Designing a minibinder for a DUF3606 protein

The site on this target, a DUF3606 domain-containing protein from Pseudomonadota, poses a mixed chemical problem. Small alanines lie among polar and mostly positively charged side chains on a helical surface. A binder must fit this uneven face while compensating for the water it strips from polar groups.

Target sequence: MSKLKTEEREDLSKSKFALPEERKYPVEDKAHARNAKARAAQQEKAGNLSPADKKKVEAKADKVLDRS

Starting minibinder, 89 residues: SSMPDDLLAELAIYLKDQYPEIAEKVVKALKAKLDELKNRPTPPSSKEITQAITDVLKQLEAQGVKGIDVNEIVEFAKDVLKDFEAERQ

Co-folded model of the target and the binder:
């Protein structure tokens, strides 16, 4: 089995989440992308999400909003 | 679908994620009100929609529903409506 298939599978799994290692903040469509941004803002305010991770969520969500 | 229907779908996802214990009650109340606006002879403005959302949420608070952050929910709704208007231009 080729190593390229493993990387390809990981990329597909990660594309569904704004924070793919944690499998958090689904961004599978525009509605989920908007919700992900709102939740990230709330979680940062609560001290549960770093400012850097909030920006990652916003960037991934904005990519989905532009593509759909 | 209409702008009120699309907004309600977004609010349902948001509320089920952010306010799970009250989401069903809030979504039902919002749906009833937004259906009234949707069925008017003229389409409601974004301002009318956000005011209606505000009124429903304050009514639910007055009826004893706990945990509602009215300003947070209304600001989310405003952001969604702004995106919808930009997409329809």
């Amino acid at each position: 089995m080729s190593k390229l298939k493993t990387e390809e599978r990981e990329d597909l799994s990660k594309s569904k989440f704004a924070l793919p290692e944690e499998r958090k903040y689904p961004v599978e469509d525009k509605a989920h992308a908007r919700n992900a941004k709102a939740r990230a803002a709330q979680q940062e305010k609560a001290g549960n999400l770093s400012p850097a991770d909030k920006k990652k969520v916003e960037a991934k969500a904005d990519k989905v909003l532009d593509r759909s | 679908s209409s702008m009120p229907d699309d907004l309600l779908a977004e609010l349902a996802i948001y509320l089920k994620d952010q306010y799970p214990e009250i989401a069903e009650k809030v979504v039902k109340a919002l749906k009833a009100k937004l259906d009234e606006l949707k069925n008017r002879p003229t389409p409601p403005s974004s301002k009318e929609i956000t005011q209606a959302i505000t009124d429903v949420l304050k009514q639910l608070e007055a009826q004893g529903v706990k945990g509602i952050d009215v300003n947070e929910i209304v600001e989310f709704a405003k952001d969604v409506l702004k995106d919808f208007e930009a997409e329809r231009q």

All structures and binding effects described here are inferred by computation, not observed in experiments. Each step alters the current lead, the best design so far, and every swap is in the binder.

1. What does I13W do in helix 1, where the binder's Ile13 rests against the target's Ala31, His32 and Asn35? The predicted effect is negative. No reliable pose emerges, but tryptophan may be too bulky for the space that isoleucine fills.

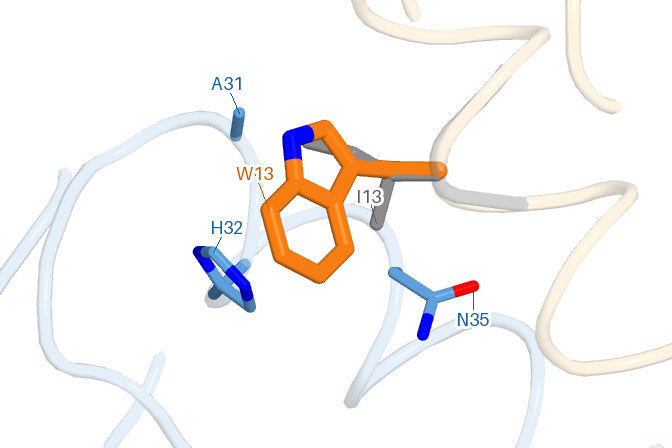
I13W overlaid on the earlier pose by target Ala31, His32 and Asn35, with the old side chain gray, the new one orange and target residues blue. These views use one predicted model apiece and draw its polar contacts as dashes; some don't hold up in repeat predictions, and the text doesn't count them.

2. How do E72L and V80E fare in helix 4, where the binder's Glu72 grazes target Gln42 and its Val80 grazes target Arg34? The pair comes out behind in the prediction. The variant's placement is uncertain, and those faint original contacts do not explain the loss.

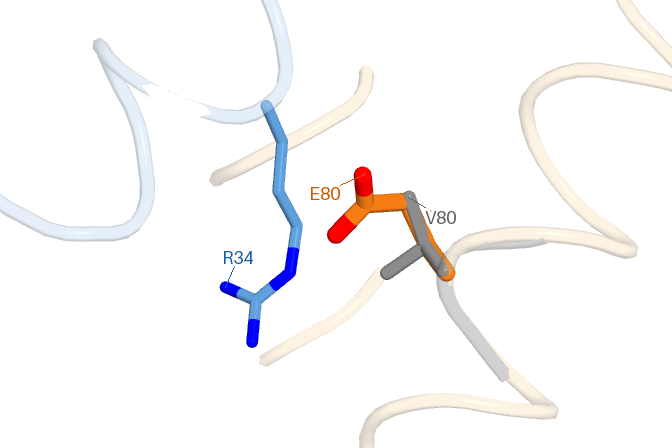
V80E overlaid on the earlier pose by target Arg34.

3. What follows when I13H puts histidine in place of the isoleucine touching target Ala31, His32 and Asn35? The swap is expected to reduce affinity. There is no dependable pose to inspect, though a flat, polar ring may fit this patch less well than a branched hydrocarbon.

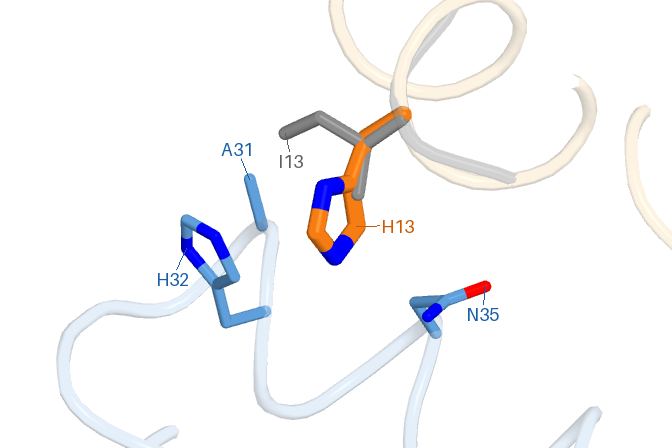
I13H overlaid on the earlier pose by target Ala31, His32 and Asn35.

4. What happens with E61K, at a helix 3 position without lasting target contact, and E87A, at a helix 4 glutamate salt-bridged to target Lys30 and Arg34? The variant is a poorer predicted binder. Its pose is unresolved. Both swaps make the binder less negative, which plausibly suits this basic site poorly.

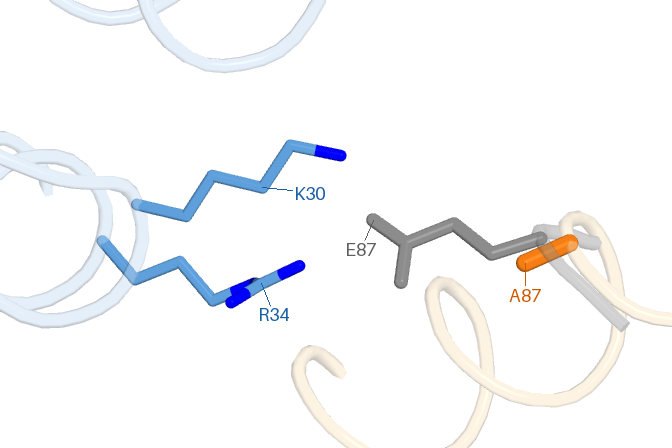
E87A overlaid on the earlier pose by target Lys30 and Arg34.

5. How does helix 1 take I13Y and Q18F, replacing the isoleucine against target Ala31, His32 and Asn35 and the glutamine against target Arg39? This design is inferior by the score and cannot be placed reliably. A ring at binder position 13 may again fit badly, although Q18F could also be responsible.

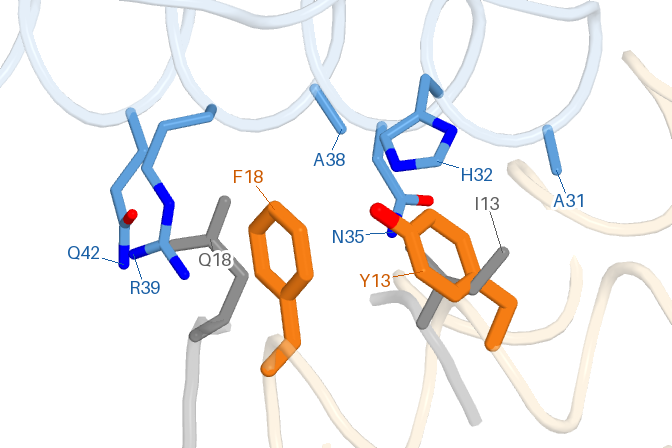
I13Y and Q18F with target Ala31, His32, Asn35, Ala38, Arg39 and Gln42.

6. What comes of E72R and F76Y in helix 4, where the glutamate skims target Gln42 and the phenylalanine lies on target Arg34, Asn35 and Ala38? The predicted effect is positive, and both swaps enter the current lead. Binder Arg72 settles against target Gln42, while binder Tyr76 keeps the ring's contacts and hydrogen-bonds to the backbone of target Asn35. Binder Gln18 also gains a hydrogen bond to that asparagine. Either arginine's longer reach or the added hydrogen bonding could account for the gain.

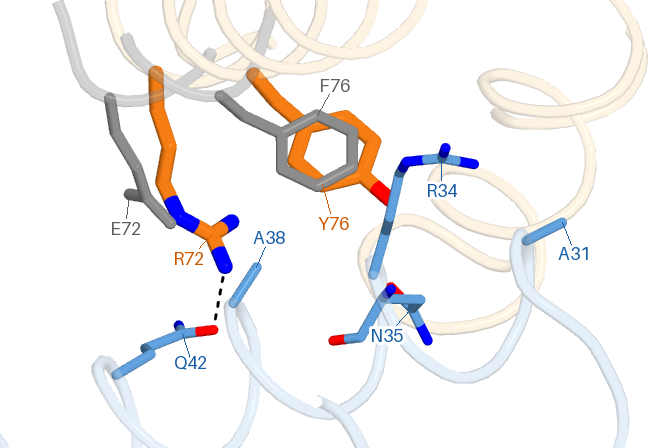
F76Y and E72R with target Ala31, Arg34, Asn35, Ala38 and Gln42.

7. What do Y14T and Q18T do in helix 1, where the tyrosine covers target Ala38 and the glutamine hydrogen-bonds to target Asn35 and leans on target Arg39? They are expected to reduce affinity sharply. No trustworthy pose results. Threonine is probably too short to replace those contacts, and it also favors helices less.

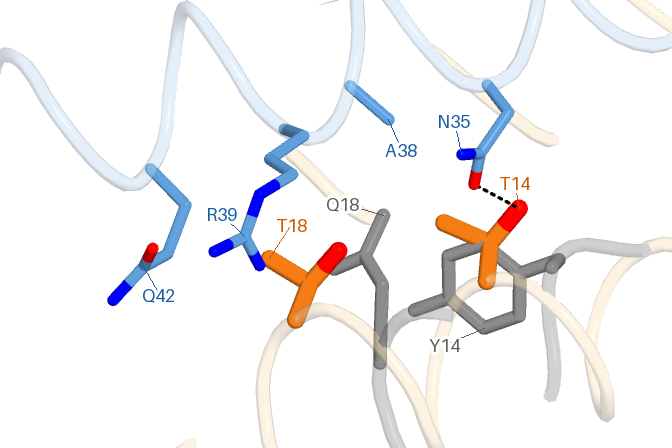
Q18T and Y14T with target Asn35, Ala38, Arg39 and Gln42.

8. How do I13Q and D83E combine, given that the isoleucine now touches target His32 and Asn35, and the helix 4 aspartate forms salt bridges with target Arg34 and Arg67? The design comes out far behind in the prediction, with no settled pose. Glutamine makes a nonpolar contact polar and glutamate pushes a charge farther out, so either could be costly.

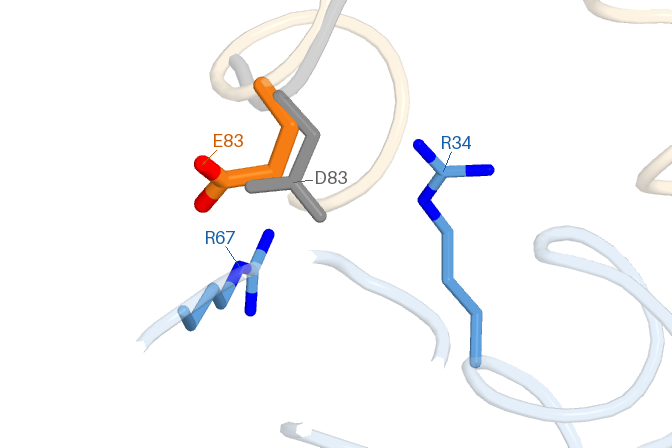
D83E overlaid on the earlier pose by target Arg34 and Arg67.

9. What is the effect of E10W with D17T in helix 1? Binder Glu10 lies against target Ala31 and Arg34, pairing with the arginine's charge, while binder Asp17 hydrogen-bonds to target Asn35 and salt-bridges to target Arg39. The variant is a much poorer predicted binder. Its geometry is uncertain, but crowding by tryptophan and the removal of both acids are possible causes.

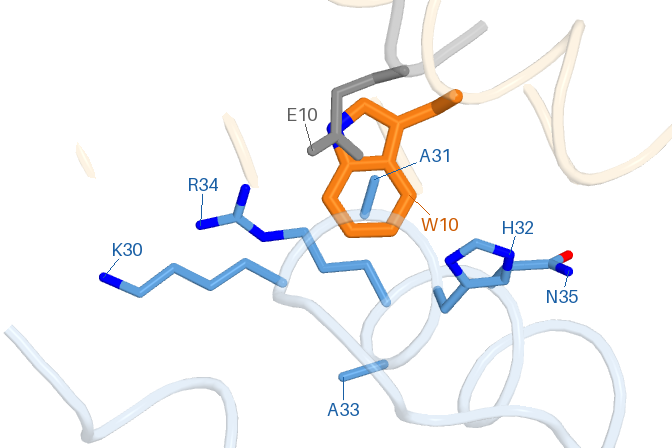
E10W with target Lys30, Ala31, His32, Ala33, Arg34 and Asn35.

10. What about D17A and E87V, when the aspartate engages target Asn35 and Arg39 and the glutamate pairs with target Lys30 and Arg34? The predicted effect is strongly negative. No clear pose is found, perhaps because both contacting helices give up attraction to the target's positive charges.

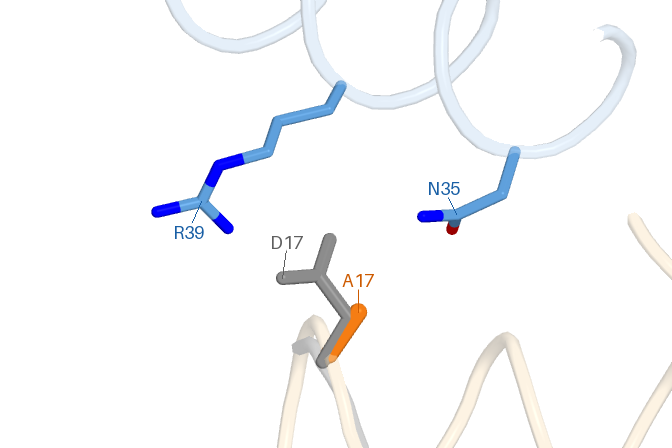
D17A overlaid on the earlier pose by target Asn35 and Arg39.

11. What does E10V do alone, replacing the glutamate that touches target Ala31 and salt-bridges to target Arg34? It is expected to enhance affinity and joins the current lead. The pose shifts, with binder Val10 nestled against target Ala31, Arg34 and Asn35. Binder Ile13 regains target Ala31, and binder Tyr14 meets target Arg39 and hydrogen-bonds to target Gln42. Meanwhile, binder Asp17 loses its links to target Asn35 and Arg39. A compact nonpolar side chain seems to allow a fit worth more than the lost salt bridges.

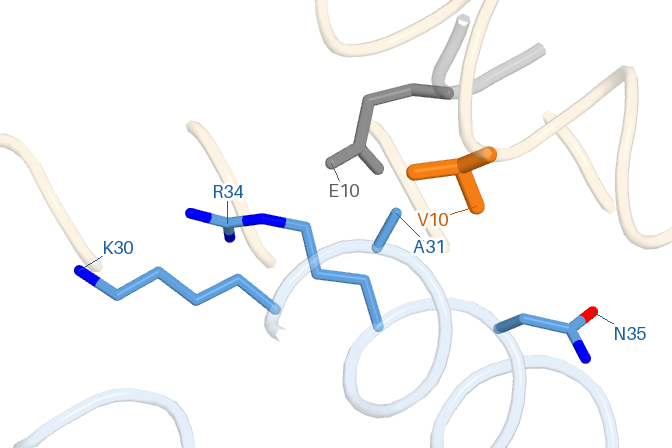
E10V with target Lys30, Ala31, Arg34 and Asn35.

12. How does helix 4 respond to Y76F and F84I? The tyrosine currently hydrogen-bonds to target Asn35 and rests on target Ala38 and Arg39, while binder Phe84 contacts target Arg34. The pair is superior by the score and is carried forward. Binder Phe76 lies across target Asn35, Ala38 and Arg39, and binder Ile84 still meets target Arg34, though binder Asp79 leaves target Ala38. The hydroxyl appears dispensable in this pose, but the contacts do not explain the gain.

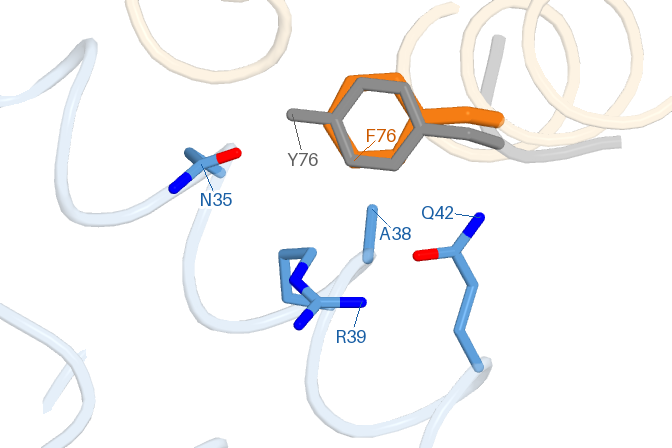
Y76F with target Asn35, Ala38, Arg39 and Gln42.

13. What changes with D83V, at an aspartate that salt-bridges to target Arg34, Lys37 and Arg67 but sits near the like charge of target Asp62? The prediction is about level, so the current lead stays. Valine rests against target Arg34 and Lys37, and binder Asp6 picks up a salt bridge to that arginine, while binder Tyr14 loses target Gln42. New contacts and relief from repulsion may balance the losses.

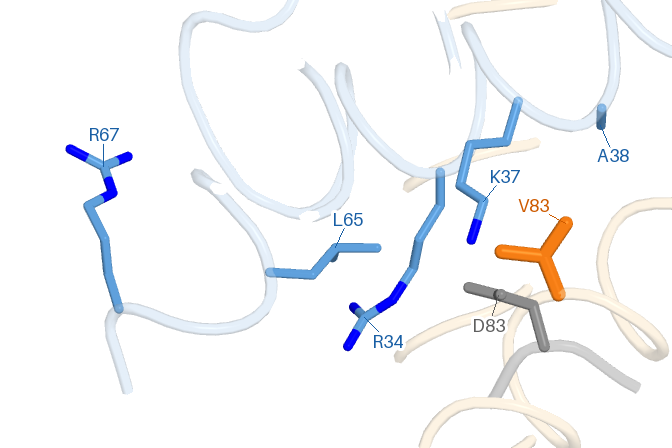
D83V with target Arg34, Lys37, Ala38, Leu65 and Arg67.

14. How does Y14W fare, where the tyrosine lies along target Arg39 and hydrogen-bonds to target Gln42? It is far inferior by the score. Tryptophan retains only the arginine contact, while binder Gln18 loses target Arg39 and binder Phe76 loses target Asn35. Although binder Asp6 gains a salt bridge to target Arg34, the larger ring probably unsettles its neighbors and cannot replace the hydroxyl.

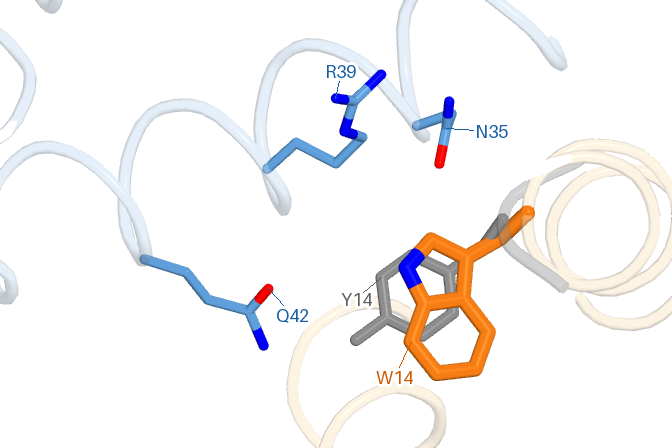
Y14W with target Asn35, Arg39 and Gln42.

15. What results from V80D, at a helix 4 valine that now only brushes target Ala38? Predicted affinity is greatly reduced. The aspartate contacts target Arg34, and binder Arg72 and Asp79 gain contacts with target Gln42 and Ala38 respectively, none of which explains the drop. Partly burying an acid or destabilizing the helix might, and the burial cost would also fit V80E in step 2.

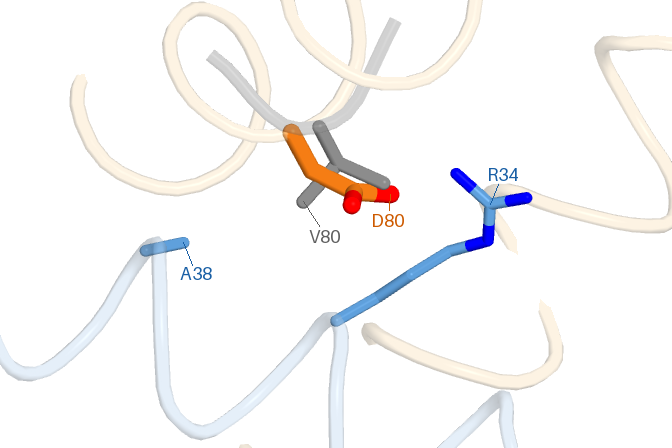
V80D with target Arg34 and Ala38.

16. What do F76V and D83E yield, with the ring spanning target Asn35, Ala38 and Arg39 and the aspartate bridging target Arg34, Lys37 and Arg67? They come out behind in the prediction. Valine scarcely reaches target Ala38 and Gln42, and glutamate keeps only the bridge to target Lys37 while staying near target Asp62. A new salt bridge from binder Glu75 to target Lys45 apparently cannot offset the lost packing and charge pairing.

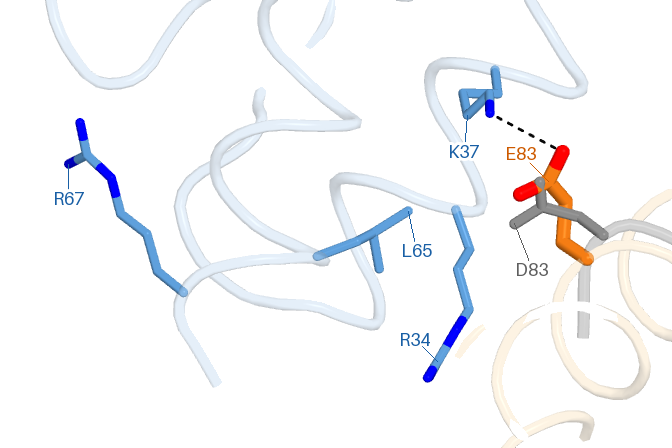
D83E with target Arg34, Lys37, Leu65 and Arg67.

The best design overall comes from step 12 and is a far better predicted binder than the start. It carries E10V, E72R and F84I, with position 76 back at phenylalanine.

Final sequence: SSMPDDLLAVLAIYLKDQYPEIAEKVVKALKAKLDELKNRPTPPSSKEITQAITDVLKQLEAQGVKGIDVNRIVEFAKDVLKDIEAERQ

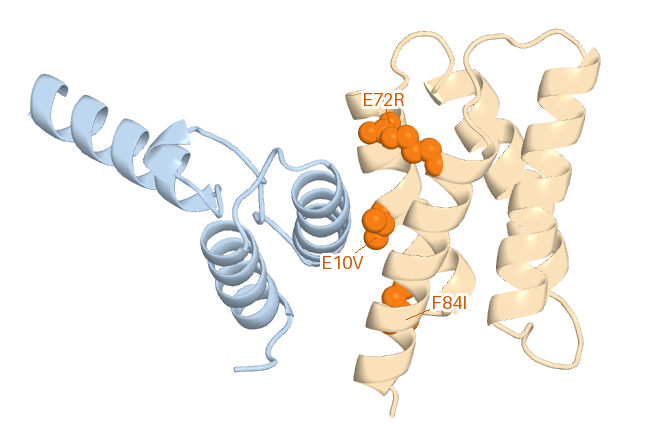
The final complex, with the target pale blue, the binder pale orange and side chains that differ from the start as orange spheres.

Against this target, the predictions favor compact nonpolar side chains at binder positions 10 and 13, covering target Ala31 and Asn35. Farther along, they favor tyrosine at 14 to reach target Arg39 and Gln42, and a phenyl ring at 76 over target Ala38, with binder Gln18 alongside. Binder Arg72 and Ile84 belong to the best design, but neither is tested alone.

Acids at binder positions 83 and 87 complement the basic patch around target Arg34, although valine serves about equally at 83. The predictions argue against rings or polar side chains at binder position 13, tryptophan at 14 and an acid at 80. On the less direct evidence of paired swaps, they also discourage shortening 14, 18 or 76, or removing the acid at 87.